The target is the HPt domain-containing protein from Eggerthia catenaformis.

Target sequence: MNKYEQHGINYQEAMNRFFQDEDLYVSFLKKFPNDPSYNELIHALNKHDFVHAFEAAHKLKGVTGNLSLKTLYSNVCILVEELRCQNNTDYDRLMKPITSSYLKIIDFIHTL

Starting minibinder: SSPEQRAFIRELLTRLRAAKPGSPERIRLVKRLEDLYFVFLGVPEDSPEGQEFMREIDEALAQ

Folding the sequences together gives this model.
């Protein structure tokens, strides 16, 4: 298993999307830590502002999908659907795997 | 953004122009282009560059 797959990236999907150019993919991947969506999501949930939480989660879903961050993407999709449906659920519990996956990807990107 | 990133965006625009009107591929390409350009690369939509990019997408969709 290559280093990307070990960090929750669908490597074949990433290469398909970025024309088999790993350096190009990495150049976009290195922009991910600058995306504000995760911090906006955390801030909105702490304030119980579920309208802005949905907006931030939806943006994070888009960015993680474009970069084939499969583990983080999958966890964010679950949260987006709960927020879209306005379900009475334990959002702190849903955020645990999101935060774990997010920090793991950030650390990985910094090694590149 | 780097010249390589911009060249990639230009290639995606070329693929958008080649995609069948109304196809799911065309719809996905529009969303991907907007996400990469405005959100990921952070180009302001109301800037001259952002406005020109939107015109390119609109022209591709009109065909």
């Amino acid at each position: 298993m290559n280093k990307y797959e070990q960090h929750g990236i669908n490597y074949q999907e990433a290469m398909n999307r970025f024309f088999q150019d790993e350096d190009l993919y990495v150049s976009f991947l290195k922009k991910f830590p600058n995306d504000p969506s995760y911090n906006e999501l955390i801030h909105a949930l702490n304030k119980h502002d579920f309208v802005h939480a949905f907006e931030a989660a939806h943006k994070l879903k888009g960015v993680t999908g474009n970069l084939s961050l499969k583990t983080l993407y999958s966890n964010v999709c679950i949260l987006v659907e709960e927020l879209r449906c306005q379900n009475n659920t334990d959002y702190d519990r849903l955020m645990k795997p999101i935060t774990s996956s997010y920090l793991k990807i950030i650390d990985f990107i910094h090694t590149l | 953004s780097s010249p390589e990133q911009r060249a990639f965006i230009r290639e995606l625009l070329t693929r958008l122009r080649a995609a069948k009107p109304g196809s799911p591929e065309r719809i996905r390409l529009v969303k991907r282009l907007e996400d990469l350009y405005f959100v990921f690369l952070g180009v302001p939509e109301d800037s001259p560059e952002g406005q020109e990019f939107m015109r390119e997408i609109d022209e591709a969709l009109a065909q």

The structures are predictions, and each binding change reflects how a model rates the variant's interface, not a measurement.

The first candidate, F8I in binder helix 1, reduces predicted binding. F8 lies against target F18, F19, L24 and F28, and with isoleucine the binder has no reliable placement. A smaller, branched side chain probably cannot fill this largely aromatic patch.

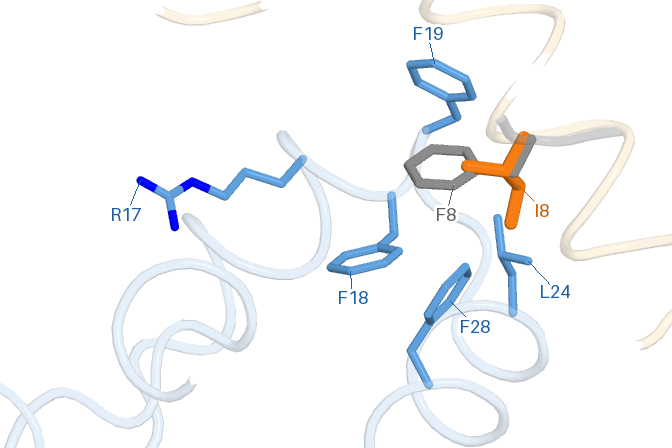
F8I overlaid on the earlier pose near target R17, F18, F19, L24 and F28, with the old side chain gray, the new one orange and target residues blue. These views use one predicted model apiece and draw its polar contacts as dashes; the description keeps to bonds found in a majority of the models.

Q5H, also in helix 1, leaves predicted binding essentially unchanged. Like glutamine, histidine hydrogen-bonds to the target's S27 backbone and touches S27 and F28. An added bond to S27 and a contact with target K31 bring no clear gain, so Q5 stays.

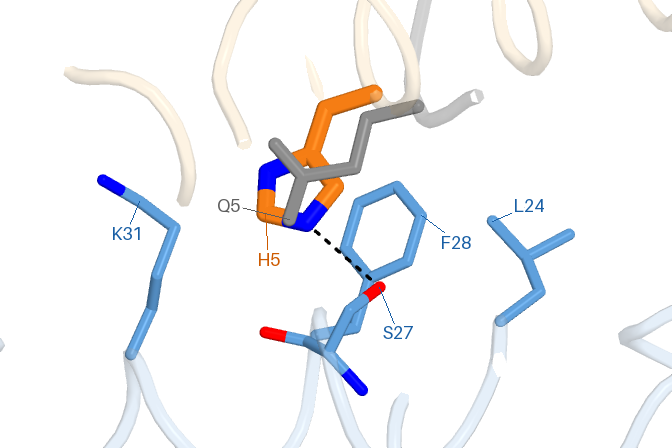
Q5H with target L24, S27, F28 and K31.

R32K, in helix 2, is predicted to destabilize the complex greatly. The arginine rests against target R17 and hydrogen-bonds to its backbone, whereas the lysine variant has no dependable pose. Since the charge is preserved, arginine's reach and flat, hydrogen-bonding guanidinium group are likely what matter.

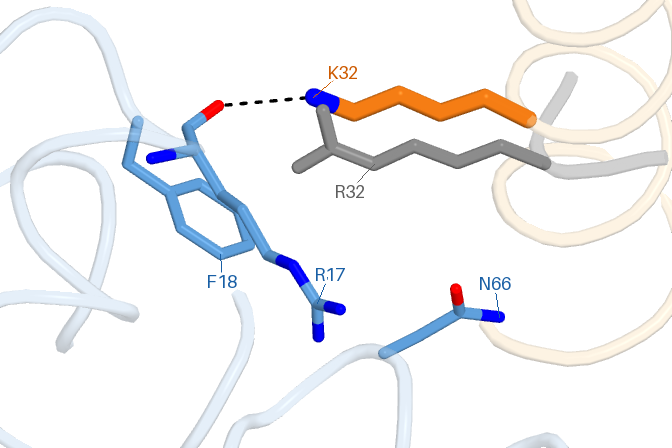
R32K with target R17, F18 and N66.

The predicted effect of F8Q is strongly negative. A polar amide replaces the ring among target F18, F19, L24 and F28, and the binder cannot be placed with confidence. Taken with F8I, this suggests that the site needs a large, nonpolar ring.

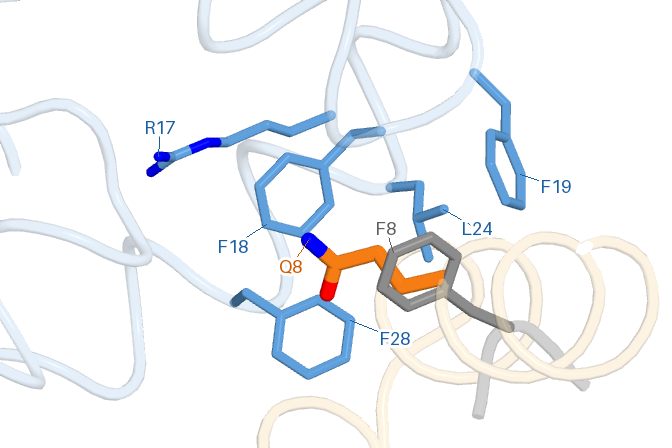
F8Q overlaid on the earlier pose, with target R17, F18, F19, L24 and F28.

L12F, in helix 1, sharply reduces predicted binding. Leucine touches target F19, while phenylalanine leaves the pose uncertain. The larger ring may crowd F19 or disturb the binder's own packing.

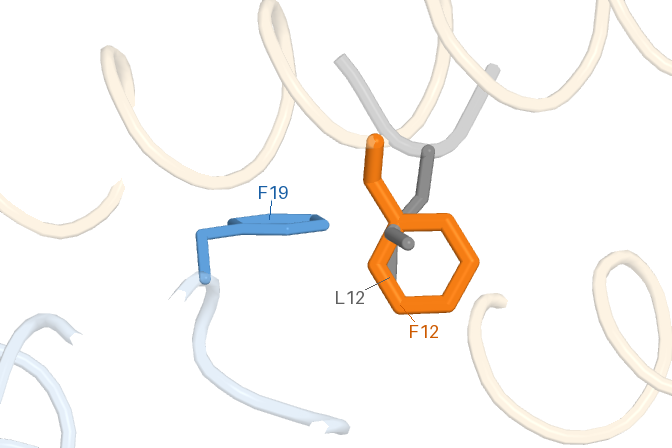
L12F beside target F19.

E4R, near the start of helix 1, is predicted to strengthen binding. The glutamate only grazes target L24, but arginine lies against it and forms salt bridges with target D21 and D23. Reversing the charge beside this acidic pair plausibly outweighs the loss of binder Q5's bond to the target's S27 backbone. E4R enters the working design.

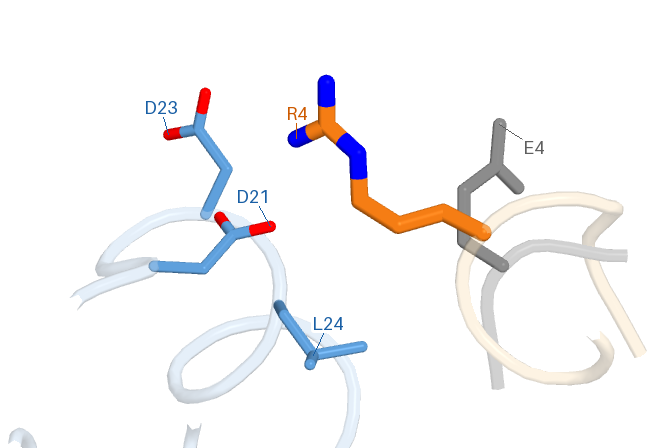
E4R with target D21, D23 and L24.

Q5V/R15F/R32D is far inferior to the working design by the score. Before the mutations, Q5 bonds to target S27 and touches F28, R15 in helix 1 contacts target F19, and R32 holds the target's R17 backbone. Afterward, no reliable pose emerges. Losing R32 is a likely contributor given R32K, but the effects cannot be separated.

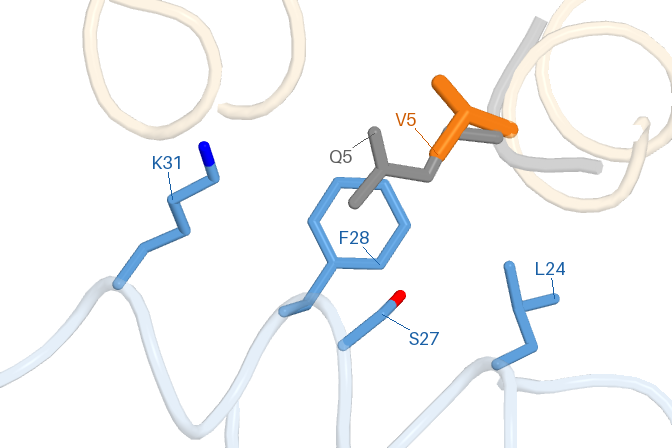
Q5V overlaid on the earlier pose, with target L24, S27, F28 and K31.

F40L, in helix 2, improves predicted binding. Phenylalanine contacts target F28, V63, N66 and L67, while leucine keeps F28 and L67 and trades the others for target K31 and F32. Binder Q5 also recovers its backbone bond and packing with target S27, and binder D35 meets target G62. The smaller side chain may let both helices settle more closely, and it is carried forward.

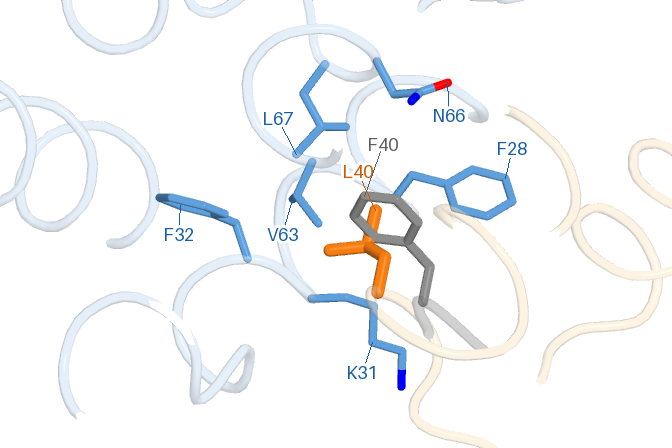
F40L with target F28, K31, F32, V63, N66 and L67.

K31R/L36A/L40I, all in helix 2, is predicted to weaken binding considerably. Binder position 31 makes no lasting contact with either side chain. Alanine barely reaches target F28, which L36 covers, and I40 keeps F28 and L67 but loses target K31 and F32. Binder D35 shifts its packing from target G62 to N66. Thinner hydrophobic contact around F28 is a reasonable explanation, though no mutation is isolated.

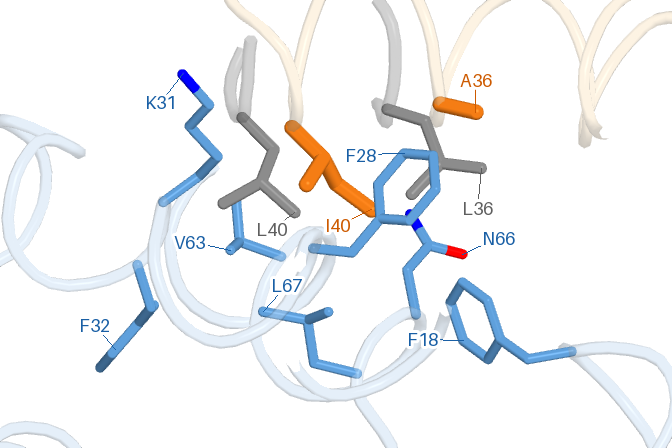
L40I and L36A with target F18, F28, K31, F32, V63, N66 and L67.

With E45P, the predicted effect is neutral. Neither residue in this binder loop keeps contact with the target, and the loop appears to tolerate proline's rigidity. The working design retains E45.

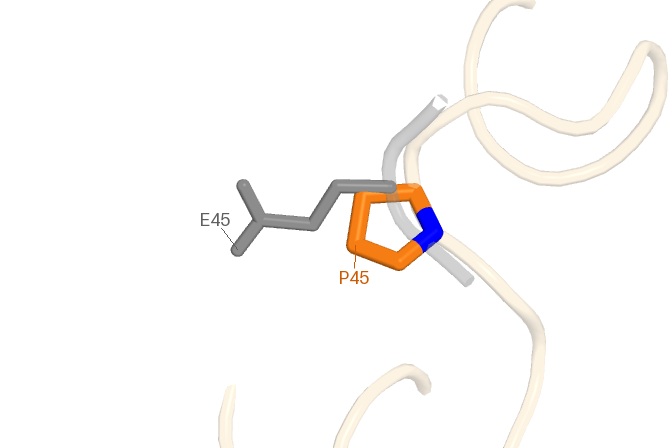
E45P, with no target residue close enough to draw.

Q5E/R15Q/V39G is predicted to stabilize the complex. E5 gives up the backbone bond and packing with target S27, but keeps a hydrogen bond to that serine and contact with F28, and adds a salt bridge to target K31. Q15 only skims target F19, and G39 in helix 2 loses most of valine's contact with target V63. Meanwhile, binder R32 bonds to target N66, L36 reaches N66 too, and L40 meets V63.

The new charge pair may help, as may the room glycine leaves for helix 2 to approach, but neither is tested alone. All three mutations join the working design.

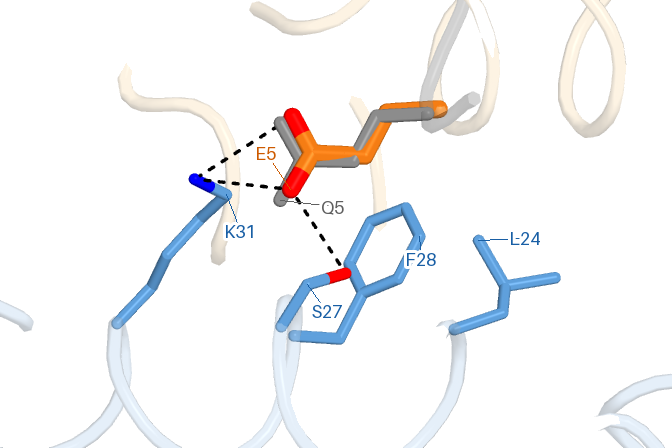
Q5E with target L24, S27, F28 and K31.

For R32D/D35S/L40S, all in helix 2, predicted binding is greatly reduced. D32 loses the arginine's hold on target R17 and barely reaches N66. S35 keeps aspartate's bond to target N66 and exchanges packing on G62 for a bond to the V63 backbone. S40 still touches target F28 but leaves F32, V63 and L67. Short, polar side chains at 32 and 40 probably give up too much of the interface.

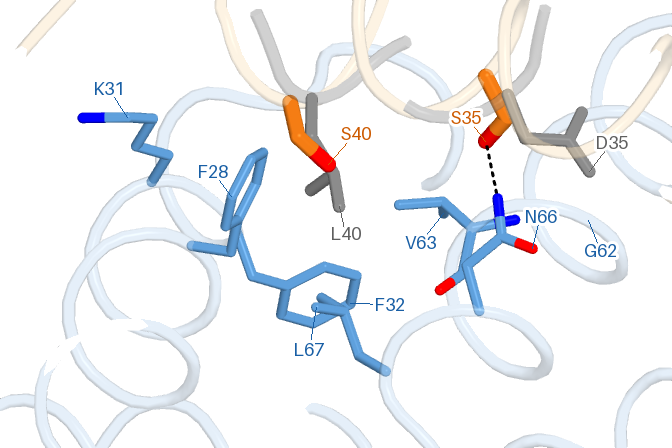
L40S and D35S with target F28, K31, F32, G62, V63, N66 and L67.

E11R, in helix 1, makes little difference to predicted binding and is not kept. Both side chains lie against target F19, suggesting that this contact uses their nonpolar stems regardless of charge. Binder L12 and Q15 also gain contact with F19, without evident benefit.

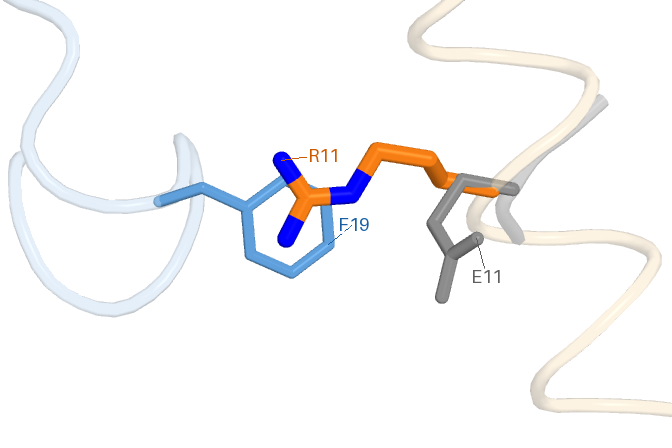
E11R beside target F19.

D35S/Y37I/D58E is about level with the working design by the score. Serine preserves the bond to target N66 but not the packing on G62, and binder R32 loses its own bond to N66. Binder positions 37 in helix 2 and 58 in helix 3 have no steady target contact before or after. None of these mutations is adopted.

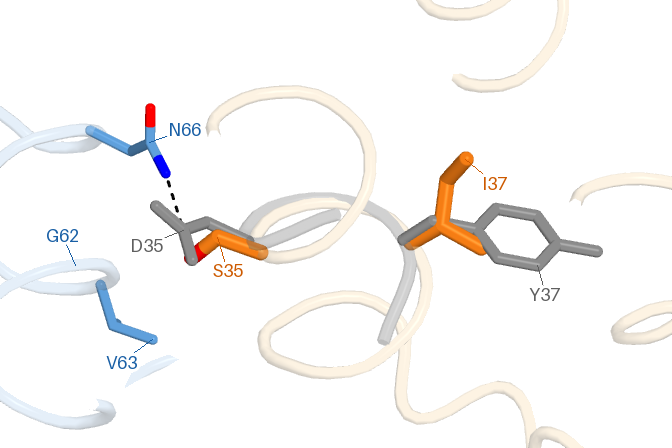
D35S and Y37I with target G62, V63 and N66.

Predicted binding is similarly unchanged by T14A. This helix 1 position makes no persistent target contact with either residue, which fits the neutral result, and T14 stays.

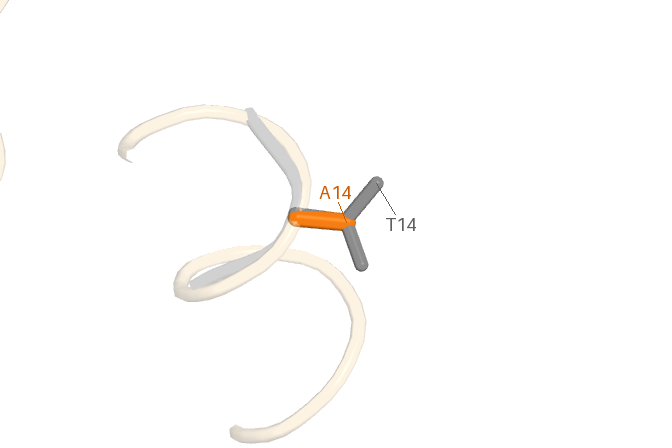
T14A, with no target residue near enough to show.

D35S alone has no clear predicted effect. Serine keeps the bond to target N66 and replaces packing on G62 with bonds to the backbone of target G62 and V63. A small hydrogen-bonding group seems sufficient here, which points to the mutations at 32 and 40 as the likelier causes of the drop in R32D/D35S/L40S. D35 is retained.

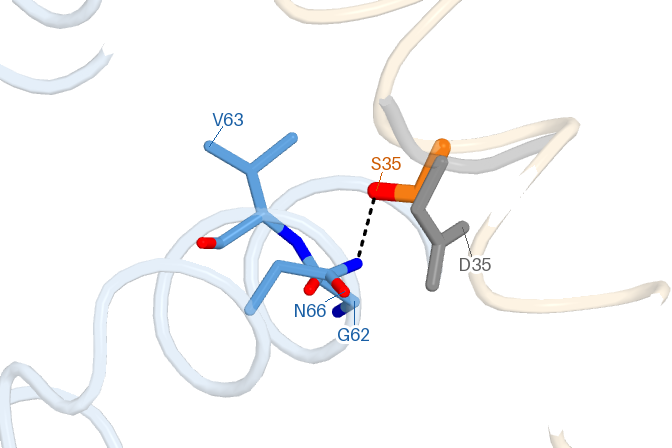
D35S with target G62, V63 and N66.

K31A, in binder helix 2, leaves predicted binding about where it was. The lysine only brushes target H58 and G62, so alanine removes little. Binder R32 gains packing on target N66 as L36 loses it, and the mutation is not carried forward.

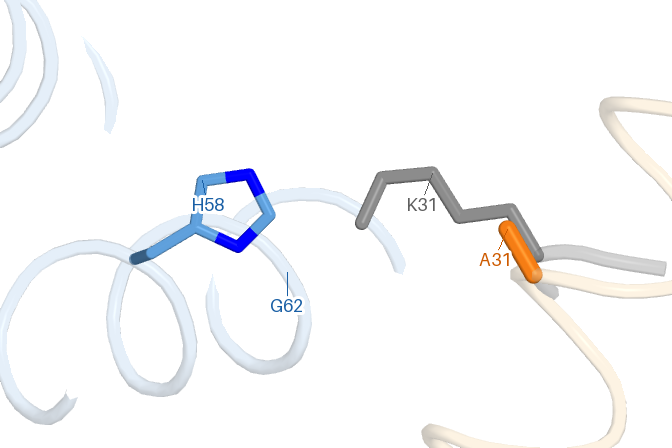
Binder K31A with target H58 and G62.

The best design overall carries E4R/Q5E/R15Q/V39G/F40L. It has a confidently modelled interface and is far superior to the starting design by the score.

Final sequence: SSPRERAFIRELLTQLRAAKPGSPERIRLVKRLEDLYFGLLGVPEDSPEGQEFMREIDEALAQ

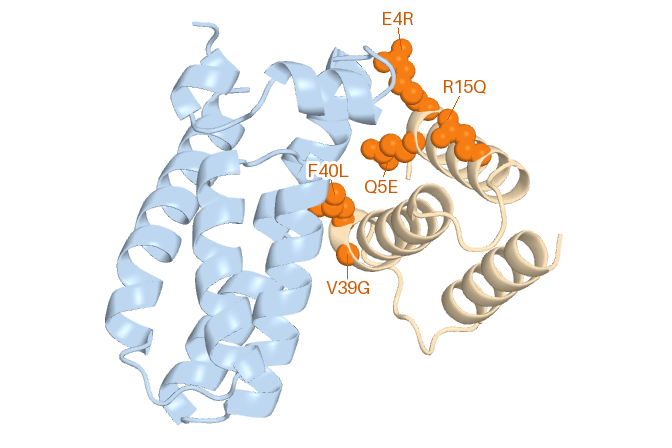
The final complex, with the target pale blue, the binder pale orange and side chains that differ from the start as orange spheres.

The predictions favor a binder that covers the target's hydrophobic surface around F28 with well-fitted side chains. Phenylalanine at binder position 8 serves target F18, F19, L24 and F28, while leucine at 40 suits target F28, F32, V63 and L67 better than phenylalanine does. Binder L36 and L41 complete the cover on F28. Around this core, the predictions favor arginine at 4 for target D21 and D23, and arginine at 32 for the target's R17 backbone. Position 35 can bond to target N66 with aspartate or serine. Glutamate at 5, pairing with target K31, is favored as part of a set with Q15 and G39.

The changes to avoid, by these predictions, are isoleucine or glutamine at binder position 8, phenylalanine at 12 and lysine at 32. Aspartate at 32, alanine at 36 and isoleucine or serine at 40 are also suspect, though they appear only in combinations. Binder positions 11, 14, 31, 37, 45 and 58 tolerate the substitutions made in the neutral candidates but show no predicted gain from them.